Target, an integrase DNA-binding domain-containing protein from Acidobacteriaceae (possibly a single domain): MALTIEEIENAKPKDKKYKLADGGGLCLLIQPWGGKFWLWRYRFDGTEKNMTFGEYPLIGPKDARELHFAAKKLLASGINPMAERKAEAEAKQQEVKVLQREADNSFEKVARKWWAW

Starting minibinder, 68 residues: ESAFEKMAKMVKEAIKKQKGKKKKELKKLFEKFAKEYKENGPDAETNPYFLDKFLEFMDKVFDILDND

A model of the two together, with the target as the first chain:
């Protein structure tokens, strides 16, 4: 039922993305370019939601299952885990903006060039 | 080279191969994502919320590319 390391490592990219189930709605998403991402599909307030837990191999299956379990506990308590993540990310983003005001903006120039069209 | 950088190169190359409405749509989508990347700062690639946005962006890119 749960994915083994061997199954994860042997999952080859295909022309289209695909998923390998780990159980409880947790899956490993294999992208055509080779990226492997932990994804959890759940339902909240009558709609389906998707939540990521990280990229394999940086986030291994044990870590992904721990994150999945923590998110499931929030859901069972009536809390949208994605809303919690968004609130945490917004707080961190505000802190980053304060630091950028005080620091050289060289990172923004590099990031703008790299990601600009 | 990070997975995000590899993906960004792939998307830019894919956009260059497109023409007309599809190219314009992909460029607009890429520019919107690039703005979100900048707003997340130097930790963007390790931010779980940004990773959610990144995978949504990739889904849209592949949907547009598969529409021919």
């Amino acid at each position: 039922m749960a994915l083994t390391i061997e199954e994860i490592e042997n999952a080859k990219p295909k022309d289209k993305k695909y998923k390998l189930a780990d159980g409880g709605g947790l899956c490993l998403l294999i992208q055509p370019w080779g990226g492997k991402f932990w994804l959890w599909r759940y339902r909240f307030d009558g709609t389906e939601k998707n939540m990521t837990f990280g990229e394999y191999p940086l986030i291994g299956p044990k870590d992904a299952r721990e994150l999945h379990f923590a998110a499931k506990k929030l859901l069972a308590s009536g809390i949208n885990p994605m809303a919690e993540r968004k609130a945490e990310a917004e707080a961190k983003q505000q802190e980053v903006k304060v630091l950028q005001r005080e620091a050289d903006n060289s990172f923004e120039k590099v990031a703008r060039k790299w990601w600009a069209w | 080279e990070s997975a995000f950088e590899k993906m960004a190169k792939m998307v830019k190359e894919a956009i260059k191969k497109q023409k007309g409405k599809k190219k314009k749509e992909l460029k607009k989508l890429f520019e919107k994502f690039a703005k979100e990347y900048k707003e997340n700062g130097p930790d963007a690639e390790t931010n779980p919320y940004f990773l959610d946005k990144f995978l949504e962006f990739m889904d849209k890119v592949f949907d547009i590319l598969d529409n021919d």

Binder helix 3 lies across target strand residues Phe37 and Thr52, reaching loop residues Lys17 and Trp33 and helical Arg85. Helices 1 and 2 meet the target's terminal tryptophans. All structures and binding effects here are computed, and none has been measured. Each mutant alters the binder and is compared with the reference, the best design so far.

What do Lys6 to Arg and Lys12 to Arg do in helix 1?

Result: The calculation is indifferent. Both keep their positive charge. Position 6 still grazes target Trp33, while position 12 keeps a backbone hydrogen bond to target Trp114 but loses that to Ala116.

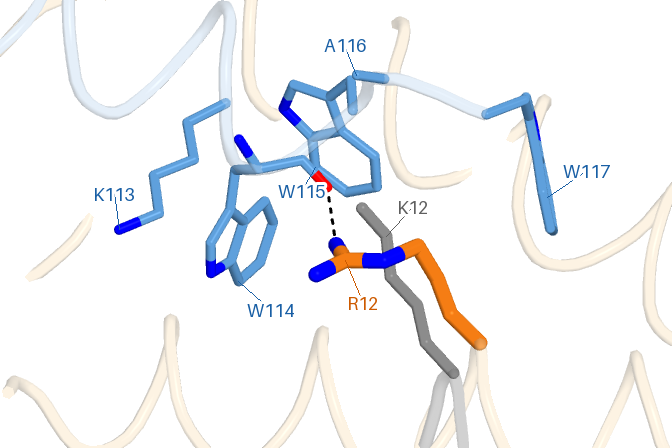
Lys12 to Arg near target Trp114 and Trp117, with the old side chain gray, the new orange and target residues blue. Each close-up shows one of several predicted models, with close polar atoms joined by dashes; the description keeps to bonds found in a majority of the models.

How does Leu55 to Asn, in helix 3, fare?

Result: Neither version is favored. Packing against target Phe37 gives way to hydrogen bonds with Gln31 and Thr52, perhaps an even trade.

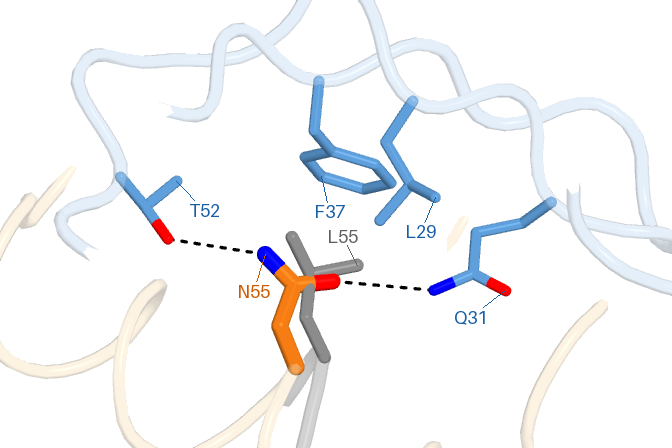
Leu55 to Asn among target Leu29, Gln31, Phe37 and Thr52.

What about Lys27 to Val in helix 2?

Result: The mutant roughly ties with the reference. Either side chain rests against target Trp117, suggesting that the charge is dispensable.

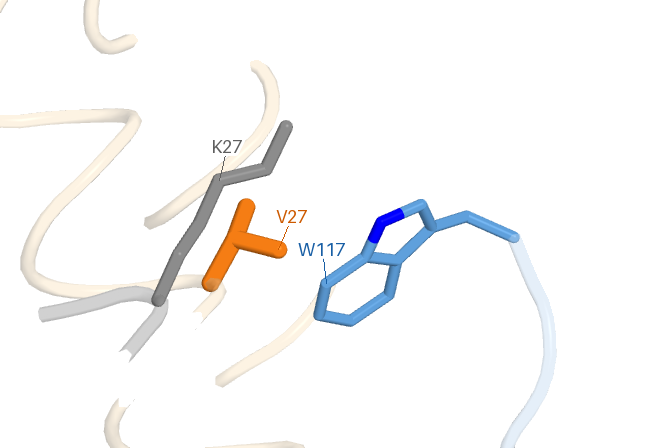
Lys27 to Val beside target Trp117.

What follows from Leu55 to Tyr and Asp59 to Pro in helix 3?

Result: The pair is disfavored by the calculation. The original residues touch target Phe37 and form a salt bridge with Lys17, respectively, but the mutant cannot be placed reliably. Proline may disrupt the helix, or tyrosine may crowd the site.

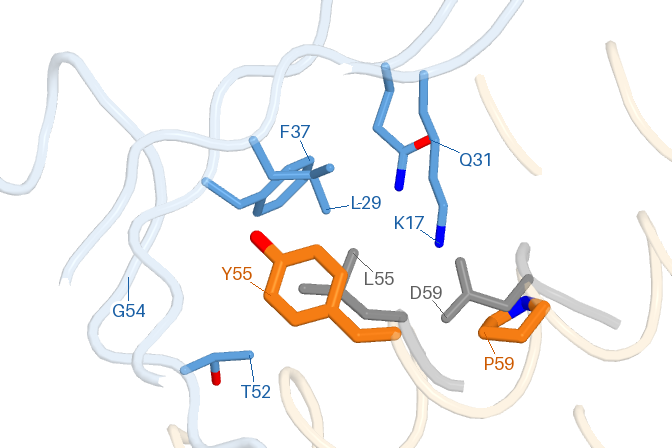
Leu55 to Tyr and Asp59 to Pro, overlaid on the reference pose, near target Lys17 and Phe37.

How does Ala34 to Ser in helix 2 compare?

Result: Little changes. Both small side chains fit against target Trp115, and the hydroxyl brings no evident benefit.

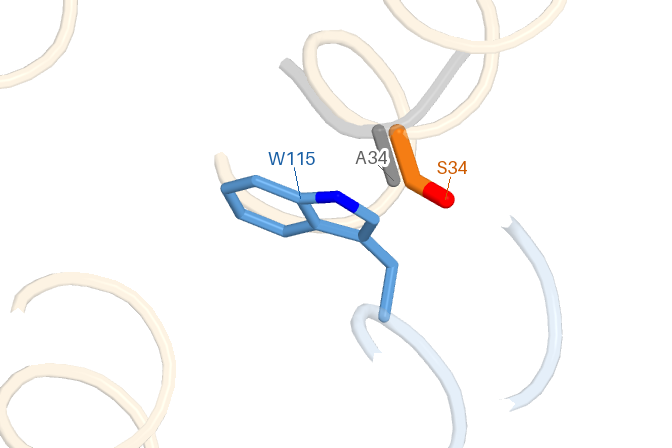
Ala34 to Ser beside target Trp115.

What happens with Ala34 to Lys and Tyr37 to Val in helix 2?

Result: The calculation has no clear preference. Both original residues touch target Trp115, but the mutant's placement is uncertain, so contacts cannot explain the tie.

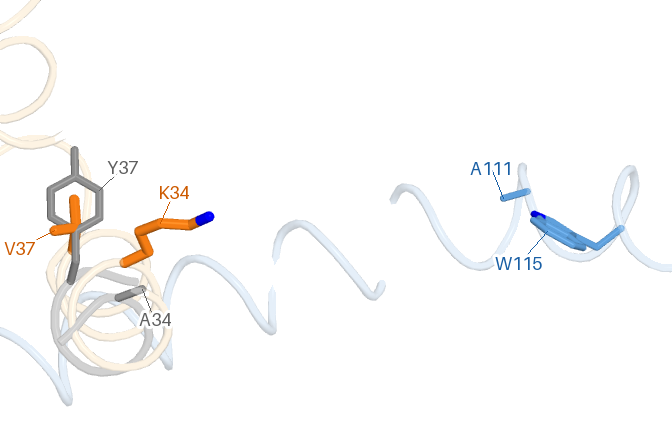
Ala34 to Lys and Tyr37 to Val near target Ala111 and Trp115.

What if Lys27 to Val joins helix 3 mutations Pro48 to Trp and Phe62 to Gln?

Result: This mutant is disfavored, and its pose is unreliable. In the reference, Pro48 meets target Arg85 and Phe62 covers target Pro32 and Trp33. Since Val27 alone is neutral, the helix 3 mutations are the likelier cause.

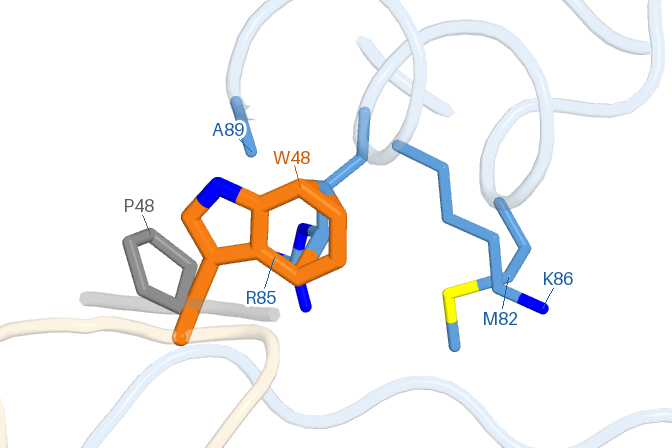
Pro48 to Trp near target Met82 and Arg85.

How do Gly41 to Val, in a loop, and Pro48 to Tyr fare?

Result: They come out about level with the reference. Val41 settles against target Phe107, and Tyr48 adds a backbone hydrogen bond to target Thr52 and packing with Phe53, Gly54 and Leu67. Extra contacts need not improve predicted binding.

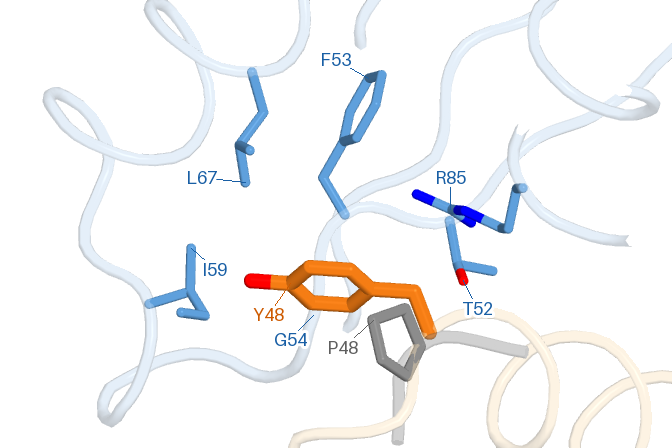
Pro48 to Tyr among target Thr52, Phe53, Leu67 and Arg85.

What does Lys6 to Arg do alongside Met58 to Asn in helix 3?

Result: The calculation favors the pair, which becomes the reference. Arg6 now lies against target Trp33 and forms a salt bridge with Glu55. Where methionine only touched target Trp33, Asn58 hydrogen-bonds to it and contacts Gln31. Arg6 brought no gain alongside Arg12, so Asn58 or the combination may be responsible.

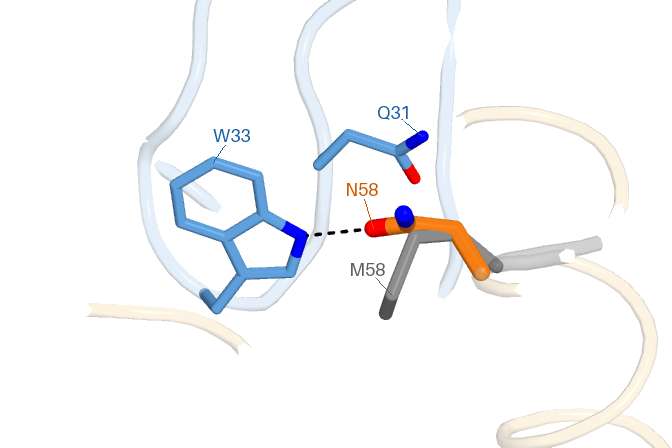
Met58 to Asn beside target Gln31 and Trp33.

What about Met10 to Tyr in helix 1?

Result: Tyrosine is favored and carried forward. Met10 has no stable target contact in the reference, whereas the ring reaches target Pro32 and Trp33. Aromatic rings pack well against both proline and tryptophan, which probably explains the gain.

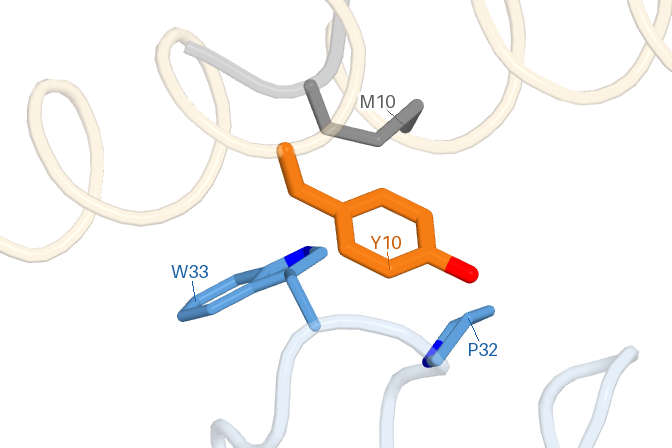
Met10 to Tyr beside target Pro32 and Trp33.

How do Lys12 to Gln, loop mutation Glu45 to Ile, and Leu55 to Gly fare?

Result: They are strongly disfavored. Position 12 loses target Trp114, position 55 loses target Phe37 and Thr52, position 45 stays unengaged, and the binder shifts. Glycine may leave a cavity and loosen the helix, though its effect is not isolated.

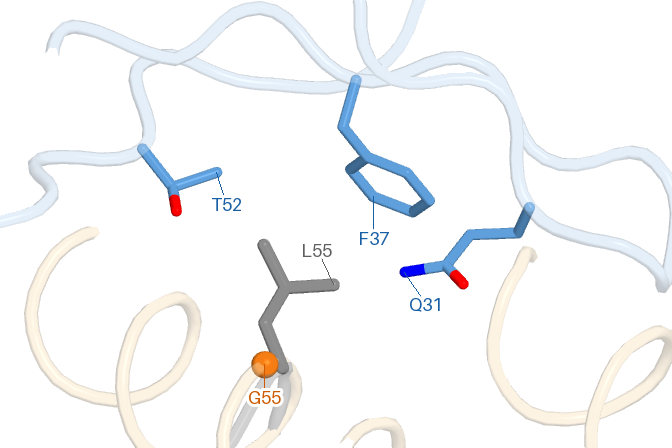
Leu55 to Gly near target Gln31, Phe37 and Thr52.

What follows from Pro48 to Gly, Tyr49 to Asp and Phe54 to Met in helix 3?

Result: Favored by the calculation, this mutant becomes the reference. Asp49 trades tyrosine's packing along the target helix for a salt bridge with Arg85, which binder Gly48 only brushes. Flexible Met54 keeps target Trp33 and adds Phe37. Charge pairing and fit may both contribute.

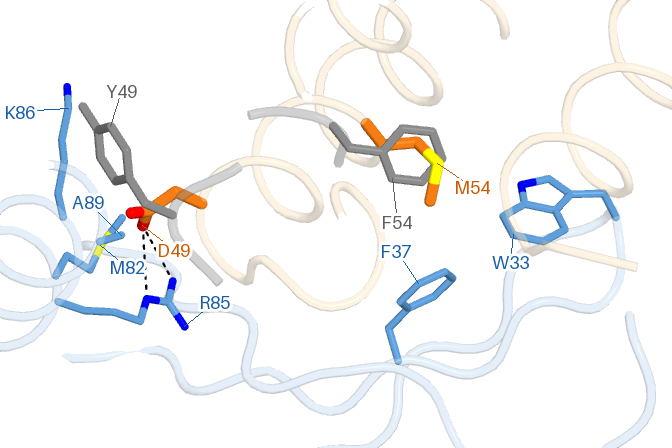
Tyr49 to Asp and Phe54 to Met with target Trp33, Phe37 and Arg85.

What does Glu45 to Leu do in its loop?

Result: It makes no clear difference, consistent with neither residue steadily touching the target.

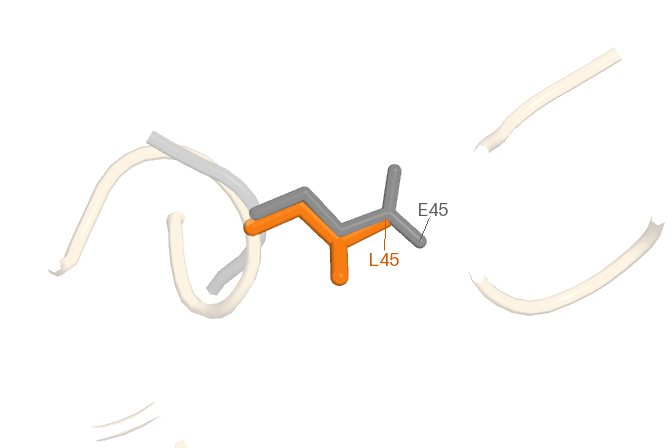
Glu45 to Leu, with no target residue close enough to draw.

How does Phe62 to Tyr fare with loop mutations Gln18 to Leu and Asn67 to Ser?

Result: The calculation favors the set, and all are kept. Tyr62 retains packing with target Pro32 and adds packing and a hydrogen bond with Gln31. Neither loop position engages the target, making tyrosine the likeliest, though unproven, contributor.

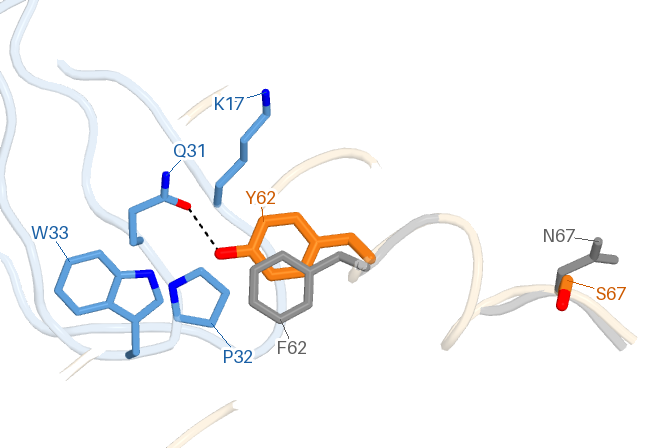
Phe62 to Tyr and Asn67 to Ser with target Gln31, Pro32 and Trp33.

What about Met7 to Phe in helix 1, with Asp49 to Val and Leu55 to Gly?

Result: The combination is disfavored. Position 7 still touches target Trp33, but Val49 exchanges the salt bridge to target Arg85 for packing with Lys86. Gly55 gives up target Leu29, Phe37 and Thr52, and the binder moves. Either loss could matter.

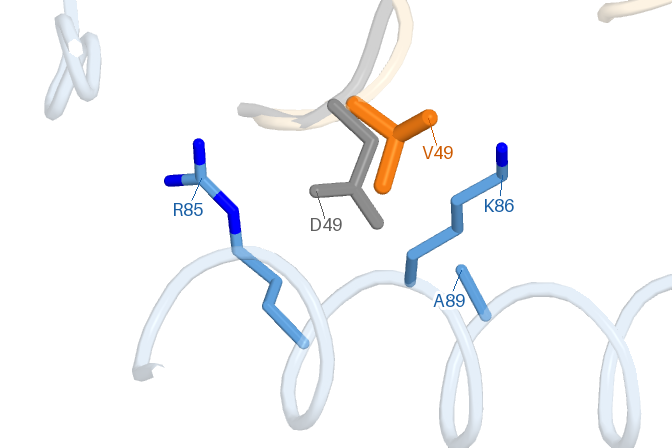
Asp49 to Val near target Arg85 and Lys86, with the old binder overlaid on the new pose.

What happens with Leu51 to Ser, Leu55 to His and Asn58 to Tyr in helix 3?

Result: The calculation strongly disfavors them. Ser51 replaces packing with a hydrogen bond to target Thr52, His55 loses target Leu29 and Phe37, and Tyr58 touches target Trp33 without asparagine's hydrogen bonds. Binder Asp49 also loses its salt bridge. The cost may be cumulative.

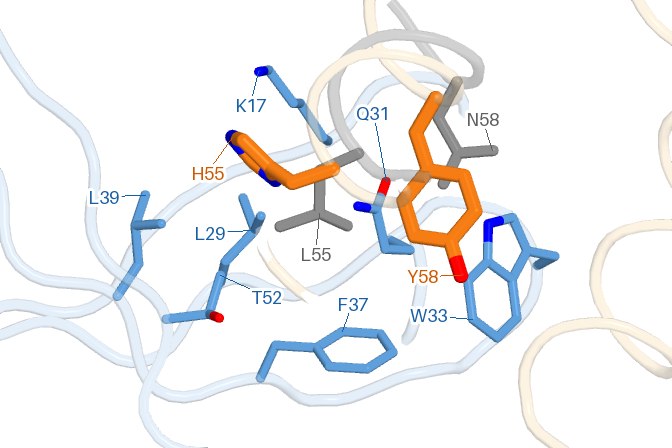
Leu55 to His and Asn58 to Tyr among target Leu29, Gln31, Trp33 and Phe37.

How do Met7 to Leu, Leu55 to Lys and Tyr62 to Asn compare?

Result: This mutant is disfavored. Leu7 preserves contact with target Trp33. Lys55 leaves target Phe37 and sits near Lys17, which probably repels it. Asn62 still hydrogen-bonds to target Gln31 but lacks the ring's packing.

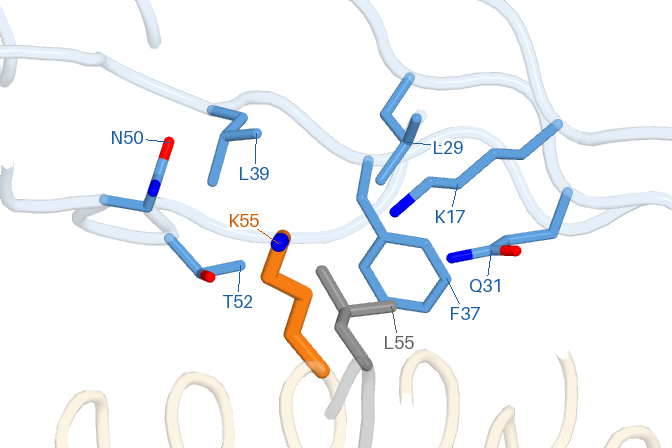
Leu55 to Lys near target Lys17, Leu29, Phe37 and Leu39.

What do Arg6 to Phe, Tyr62 to Arg and helix 3's Asp66 to Thr do?

Result: They are heavily disfavored, and no dependable pose emerges. The mutations remove the partners for salt bridges with target Glu55 and Lys16, along with the ring against Gln31 and Pro32. Any of these might account for the drop.

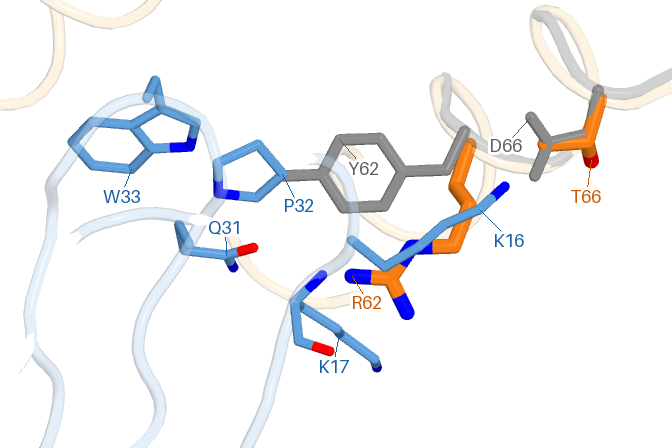
Tyr62 to Arg and Asp66 to Thr, overlaid on the reference pose, near target Lys16, Gln31 and Pro32.

The best design, strongly favored over the start, carries Arg6, Tyr10, Leu18, Gly48, Asp49, Met54, Asn58, Tyr62 and Ser67: ESAFERMAKYVKEAIKKLKGKKKKELKKLFEKFAKEYKENGPDAETNGDFLDKMLEFNDKVYDILDSD

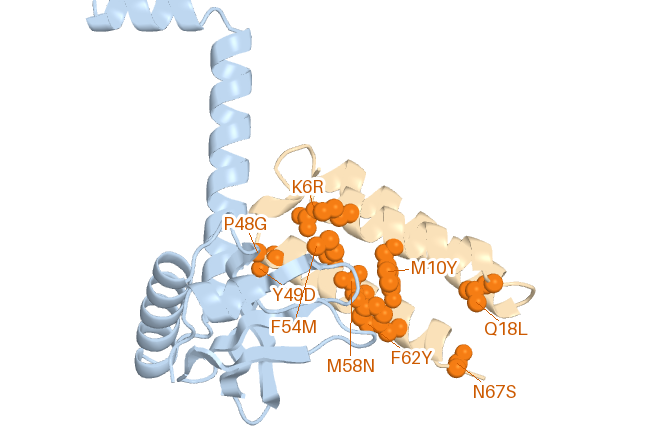
The final complex, with the target pale blue, the binder pale orange and mutated side chains as orange spheres.

The predictions favor an interface carried by binder helices 1 and 3. This confidently modelled arrangement does without the starting contacts to the target's terminal tryptophans. Instead, binder Ala3, Arg6, Met7, Tyr10 and Met54 surround target Trp33, with the clearest evidence for an aromatic ring at position 10. Leucines at 51 and 55 cover the target strands, while a compact amide at 58 and a hydrogen-bonding ring at 62 suit target Gln31.

Around this patch, the favored design matches charges: binder Arg6 to target Glu55, and binder aspartates to target Arg85 (positions 49 and 52), Lys17 (59) and Lys16 (66). Position 55 tolerates asparagine, but mutants with glycine, histidine, lysine or tyrosine there are disfavored, as are those with proline at 59 or no ring at 62. These choices look best avoided, although each appears only alongside other mutations.